Binding the Lin1299 protein with a two-helix minibinder

The surface of the Lin1299 protein that the binder covers is mostly helical, with some loop residues, and it mixes charged, polar and hydrophobic side chains. The binder is a 68-residue minibinder. Every structure and effect described here is a prediction from a structural model, plausible but unverified by experiment.

Target sequence: MTSKQKEFIDQLLLEKEWELTNDLQSYNDGEVTQEVAANIIEYLISCDDTANAAAIRVEMMNRMTDRQKNFITELLSEKIWKTTSEIEIFLSSNNTEVDKYTASVIIEYLLSCKNKYNLAI

Starting binder: MTERDFEREYQELQARLDEAERELQERLARLSPEEARELRDRYYRAFWRADMSSYFRFQRFRRARRAQ

This is the structural model for those sequences.
Amino acid sequence: MTSKQKEFIDQLLLEKEWELTNDLQSYNDGEVTQEVAANIIEYLISCDDTANAAAIRVEMMNRMTDRQKNFITELLSEKIWKTTSEIEIFLSSNNTEVDKYTASVIIEYLLSCKNKYNLAI
Amino acid sequence: MTERDFEREYQELQARLDEAERELQERLARLSPEEARELRDRYYRAFWRADMSSYFRFQRFRRARRAQ
């Protein structure tokens, strides 16, 4: 199973009205083959959307972008900063916990900070 | 405007910003470190402003729908 297949299956499991199949049980129990993952994807696409499918897709649009993540990472390496609760959330784990508002708060703060380096670098 | 219309606009915005970021990286490679940092900061500030504008428009749209 590729990482793209895993991400897509996890998204579809949130958006679709599905029933637990043997393939989905195997998926929950561990990694599956690319063929089994493709079968799961095809099954899940065939399912009806949940009542919350549109809200879920929209919540994903509210997540911090890779551009924002990369910019914050660069700023953290360049700036003299103090830990804030927003920076703790950013550093703690995955991108799904940081939304665009939180990322903007971090960016505005870090842009106000002094640089570590006078850049002979 | 529907939620699908916002999703389409969001994807179109992301595509434009990703292209602008690639073009920015090419320009940065040709600048001194200080010039590159100043240009980077200006452009990334504009990028996240565009993302935040989309986010606020979307939140206002959702609030208006829930109030009905």

Each mutant is compared with the reference, meaning the best design so far. The first reference is the starting binder, which the model cannot place reliably on the target.

1. Y44K replaces an aromatic ring on binder helix 2 with a flexible, positive side chain. Without a settled pose, Tyr44 has no known partners. Scoring Y44K suggests poorer binding to the target. The mutant's placement is also uncertain, so contacts cannot explain the loss, and Tyr44 stays.

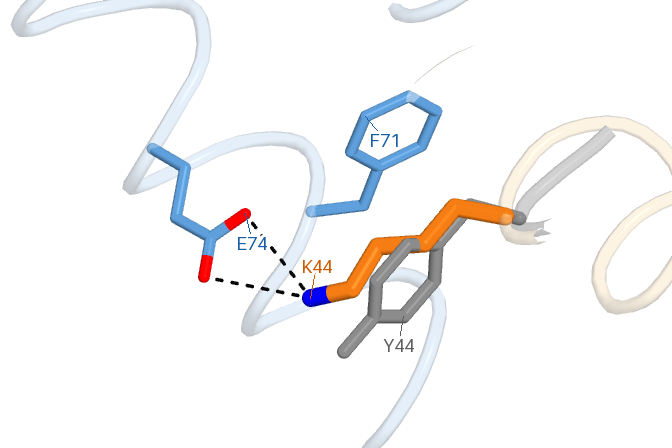
Y44K near target Phe71 and Glu74, with the old binder laid onto the new pose, the old side chain gray, the new one orange and target residues blue. Throughout, dashed lines are the polar contacts of just the one model drawn; the text follows the consensus of the predictions, so the two can differ.

2. F6S and Q14Y on helix 1 come together with P33F on helix 2. None of the old residues has contacts that can be trusted. Against the reference, the advantage in predicted binding goes to the reference. The pose remains unresolved, and no single swap can be blamed. All three are dropped.

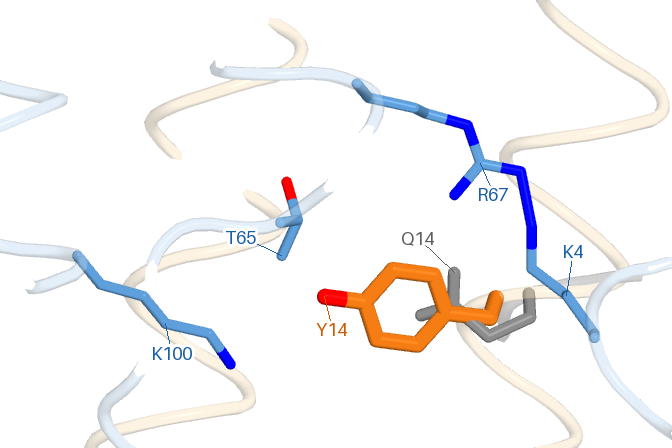
Q14Y near target Lys4, Thr65, Arg67 and Lys100, with the old binder laid onto the new pose.

3. W48N exchanges a bulky tryptophan on helix 2, its partners likewise unknown, for a small amide. Per the model, binding moves sharply upward. The binder now has a defined placement, in which Asn48 hydrogen-bonds to target Gln68 and Ser104 and rests against Ser104 and Ile107. This spot probably suits a short polar group and has too little room for an indole ring. The mutant becomes the reference.

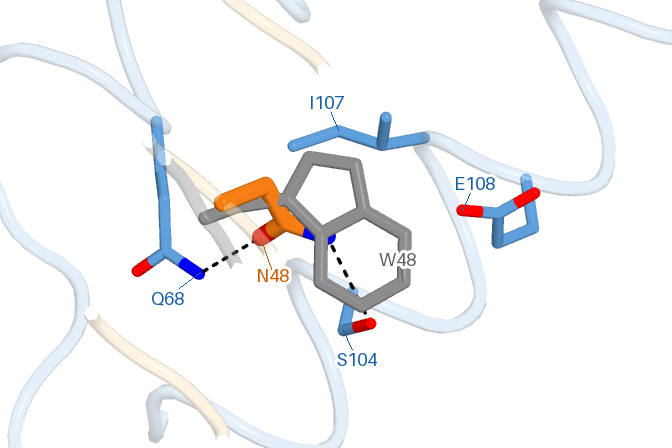
W48N with target Gln68, Ser104, Ile107 and Glu108.

4. Q11F puts an aromatic ring on helix 1, where Gln11 makes no lasting contact with the target. This mutant is expected to bind more tightly than the reference. Phe11 lies against target Glu7, Phe8, Gln11 and Met60, and the binder's own Glu7 gains contact with Phe8 and Met60. Covering this partly hydrophobic patch likely outweighs a lost hydrogen bond between binder Tyr10 and target Lys100. The swap is kept.

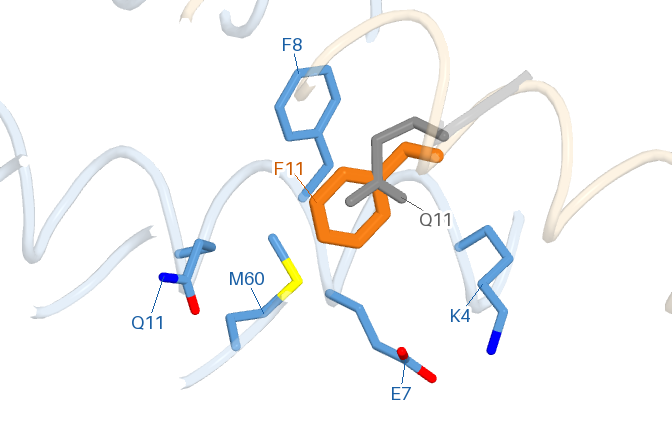
Q11F with target Lys4, Glu7, Phe8, Gln11 and Met60, the old binder being laid onto the new pose.

5. R4K keeps a positive charge near the start of helix 1. Arg4 hydrogen-bonds to the backbone of target Ile45 but sits near the like charge of target Lys16. Introduced into the reference, R4K produces essentially no net change in predicted binding. Lys4 only grazes Ile45, so losing the hydrogen bond may be offset by easing the repulsion. Arg4 stays.

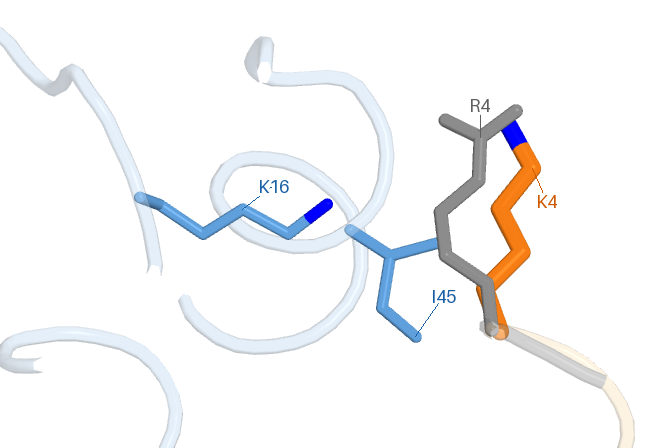
R4K with target Lys16 and Ile45.

6. F58K places a charge on helix 2, where Phe58 leans on target Val58 and Met61. Swap it in and the design ends up a much weaker binder in the model. Lys58 retains only Met61, and the neighboring binder Gln59 loses its hydrogen bond to target Asn62. Some helix 1 contacts also disappear. A charged, flexible chain is probably a poor cover for this hydrophobic surface, and the swap is dropped.

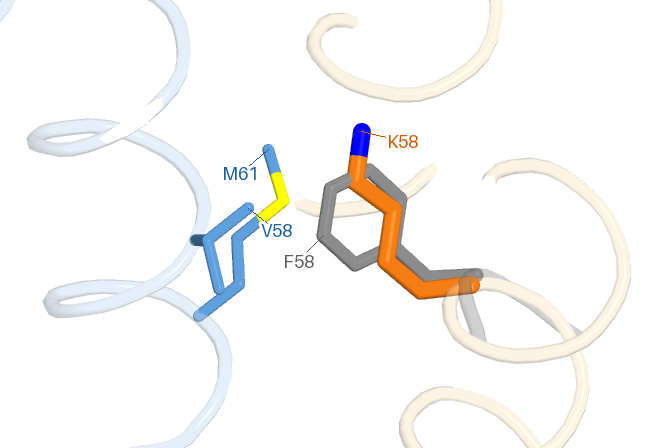
F58K with target Val58 and Met61.

7. Q14R alters a helix 1 glutamine that touches target Lys4 and hydrogen-bonds to target Arg67. Scoring Q14R suggests poorer binding. Arg14 forms a salt bridge with target Glu7, and binder Glu21 gains one with Arg67, but the new charge lies close to Lys4 and the hydrogen bond is gone. Those costs apparently exceed what the salt bridges return. The reference stands.

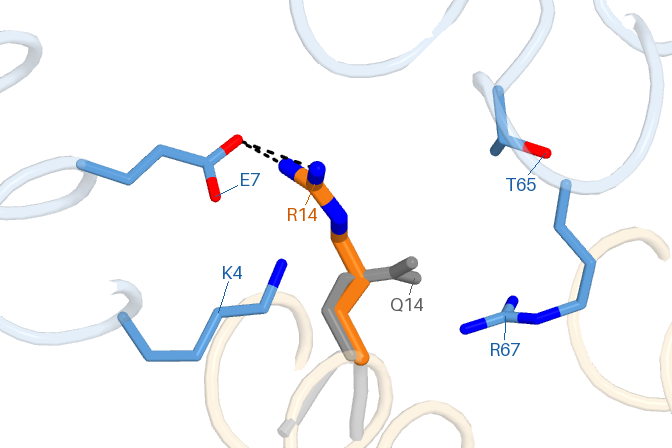
Q14R with target Lys4, Glu7, Thr65 and Arg67.

8. R8Q neutralizes a helix 1 arginine that forms a salt bridge with target Glu42. Mutant versus reference is roughly a tie in computed binding. Gln8 loses the bridge and merely brushes target Phe8 and Ile45. The ion pair seems to contribute little, as is common where water competes for both charges. Arg8 is retained.

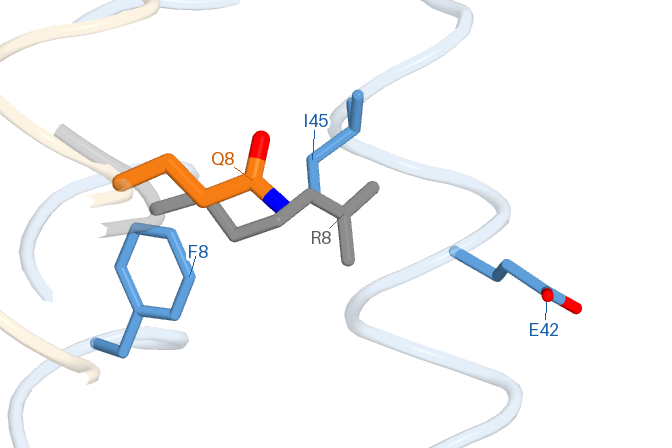
R8Q with target Phe8, Glu42 and Ile45.

9. F47L shrinks a helix 2 residue that has only glancing contact with target Arg67. Per the model, binding moves downward. Leu47 meets Arg67 just as lightly, so its own contacts do not explain the result. Elsewhere, binder Tyr44 comes away from Arg67 and binder Glu3 loses a salt bridge with target Arg57, which hints that the ring helps indirectly. The swap is dropped.

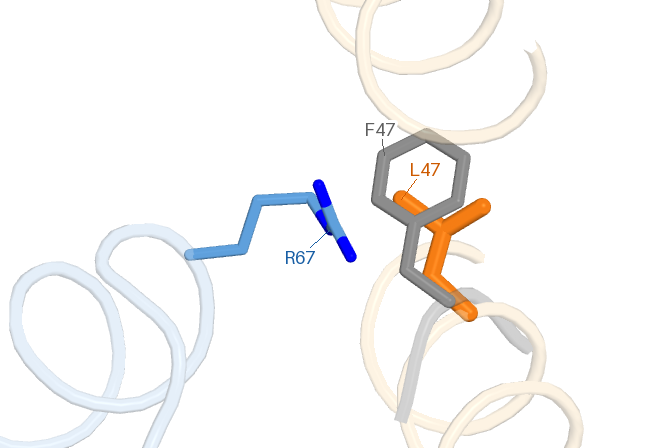
F47L with target Arg67.

10. F58Y adds a hydroxyl to the helix 2 ring that covers target Val58 and Met61. This mutant is predicted to bind more tightly than the reference. Tyr58 keeps the same partners, consistent with a preference for a ring over lysine here. Binder Tyr10 regains its hydrogen bond to target Lys100, but that also happens with F58K and F47L, so the contacts leave the gain unexplained. Tyr58 is carried forward.

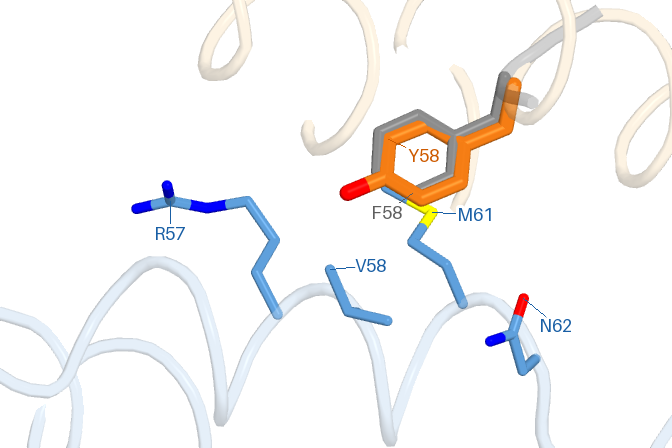
F58Y with target Arg57, Val58, Met61 and Asn62.

11. E21R reverses a charge on helix 1, where Glu21 lies along target Arg67 and hydrogen-bonds to target Asn70. Introduced into the reference, it produces a loss in modelled binding. Arg21 touches Arg67 and target Phe71 but gives up the hydrogen bond. That loss and a positive charge beside Arg67 are the likely costs, despite some added contacts elsewhere. Glu21 stays.

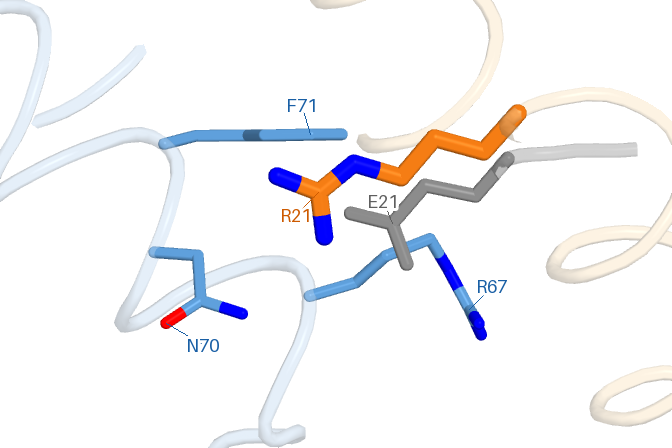
E21R with target Arg67, Asn70 and Phe71.

12. Q14E gives a negative charge, with little change of shape, to the binder glutamine that contacts target Lys4 and Arg67. Swap it in and predicted binding ends up much like that of the reference. Glu14 forms salt bridges with both residues. This site seems to tolerate an acid better than an arginine, but the cost of stripping water from the carboxylate may cancel the attraction. Gln14 remains.

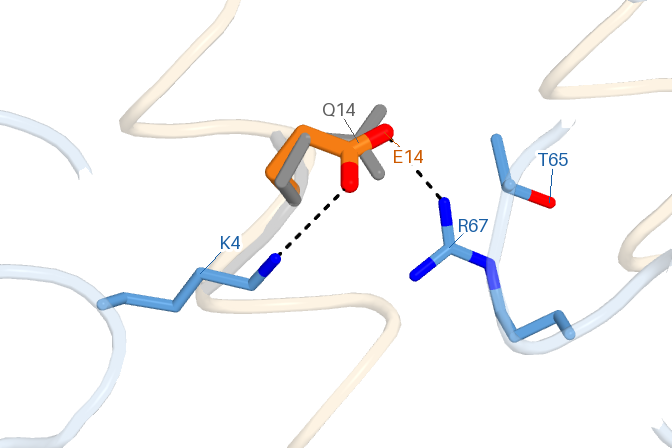
Q14E with target Lys4, Thr65 and Arg67.

13. Y10D puts a short acid in place of a helix 1 tyrosine that covers target Met60 and Met61 and hydrogen-bonds to Lys100. Scoring Y10D suggests poorer binding. Asp10 reaches only Met61, and binder Glu7 and Phe11 change some of their partners. The ring probably both shields the methionines and helps seat the helix. The reference keeps Tyr10.

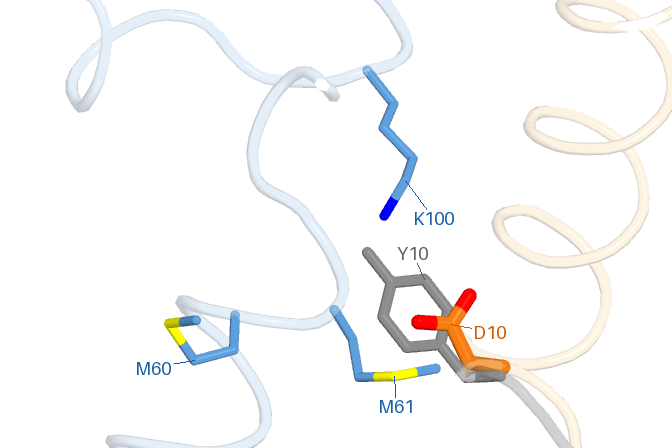
Y10D with target Met60, Met61 and Lys100.

14. D18Q removes the charge from a helix 1 aspartate that forms salt bridges with target Lys4 and Arg67. In predicted binding, the advantage goes to the reference. Gln18 offers only a hydrogen bond to target Ser3, and new contacts along helix 2 do not make up the difference. Unlike the ion pair at binder position 8, these appear to matter. Asp18 stays.

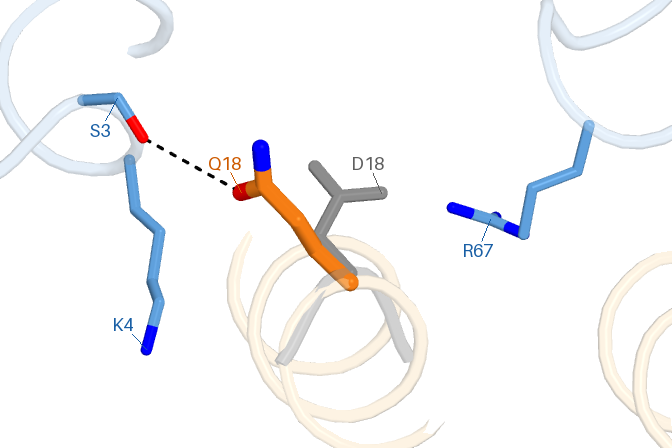
D18Q with target Ser3, Lys4 and Arg67.

15. D51L makes a helix 2 position hydrophobic. Asp51 touches and hydrogen-bonds to target Thr65 and forms a salt bridge with Arg67. Per the model, binding moves upward. Leu51 nestles against target Thr65, Gln68 and Lys100, while binder Tyr10 trades its hydrogen bond with Lys100 for packing. Polar residues have carbon-rich portions too, and leucine probably covers these without the cost of burying a charge. This mutant becomes the reference.

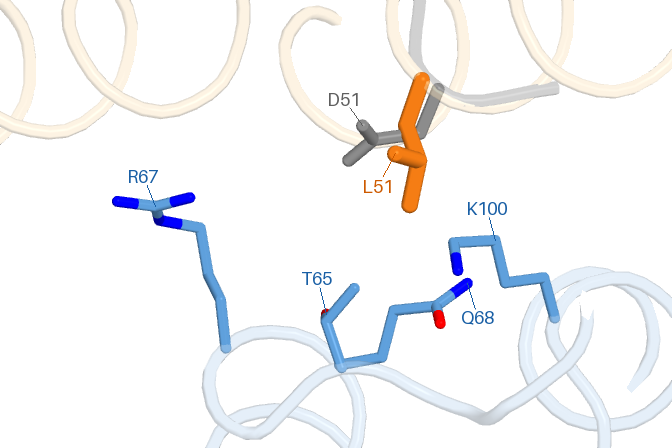
D51L with target Thr65, Arg67, Gln68 and Lys100.

16. F11L keeps binder position 11 hydrophobic but removes the ring that meets target Glu7, Phe8, Gln11 and Met60. The mutant is expected to bind far less tightly than the reference. The model can no longer place the binder with confidence, so there are no new contacts to read. Since glutamine also does worse here, the size and flat face of phenylalanine likely anchor the helix. Phe11 is retained.

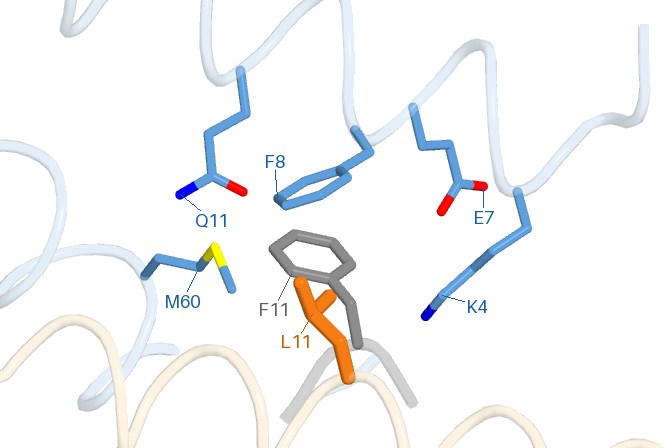
F11L with target Lys4, Glu7, Phe8, Gln11 and Met60.

17. R4Q on helix 1 comes with F47W and F56L on helix 2. In the reference, Arg4 sits near the like charge of target Lys16, Phe47 touches target Arg67, and Phe56 touches target Tyr101. Introduced together, the swaps produce a gain in predicted binding. Gln4 hydrogen-bonds to Lys16 and to the backbone of target Ile45, and also rests against Ile45. Trp47 only skims Arg67, and Leu56 has no stable partner. Turning a repulsion into a hydrogen bond is a plausible benefit, but no swap is tested alone, so none can take the credit. All three are kept.

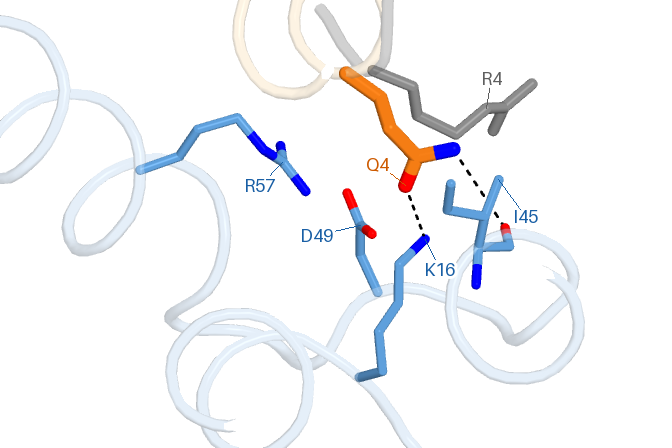
R4Q with target Lys16, Ile45, Asp49 and Arg57.

18. N48Q adds one methylene to the helix 2 asparagine that hydrogen-bonds to target Gln68 and Ser104 and touches Ile107. Swap it in and the design ends up a far weaker binder by prediction. Gln48 still touches Ser104 and Ile107 but makes neither hydrogen bond, and binder Arg49 loses its salt bridge with target Glu108. As with tryptophan, the side chain is probably too long for the site, even though it carries the same amide. Asn48 stays.

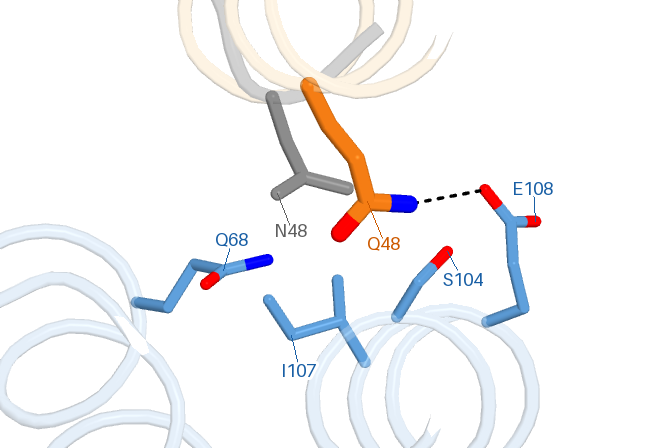
N48Q with target Gln68, Ser104, Ile107 and Glu108.

The best design overall is mutant 17, which carries R4Q, Q11F, F47W, W48N, D51L, F56L and F58Y. It has a confidently modelled interface and is predicted to bind far better than the starting binder.

Final binder: MTEQDFEREYFELQARLDEAERELQERLARLSPEEARELRDRYYRAWNRALMSSYLRYQRFRRARRAQ

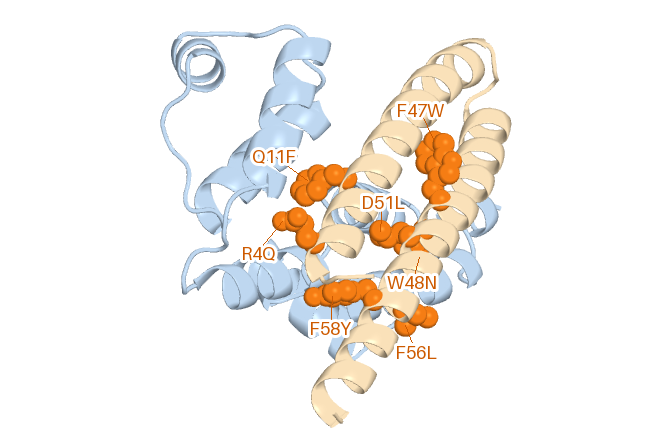
The whole final complex, with the target pale blue, the binder pale orange and the side chains that differ from the start as orange spheres.

Against Lin1299, the predictions favor close steric fit above all at binder positions 48 and 11: asparagine to hydrogen-bond with target Gln68 and Ser104, and phenylalanine to cover the patch around target Phe8 and Met60. Even conservative swaps at these positions carry large predicted costs. The predictions also favor aromatic rings at binder positions 10 and 58, near target Met61, with tyrosine the best tried at each, and leucine over aspartate at position 51.

Around target Lys4 and Arg67, the model prefers acids at binder positions 18 and 21 and accepts glutamine or glutamate at 14. Glutamine at 4, tryptophan at 47 and leucine at 56 are supported only as a set. The changes to avoid are arginine at 14 or 21, charged replacements for the rings at 10 and 58, leucine at 11 or 47, and a longer side chain at 48. An added salt bridge is not, by itself, a dependable route to better predicted binding.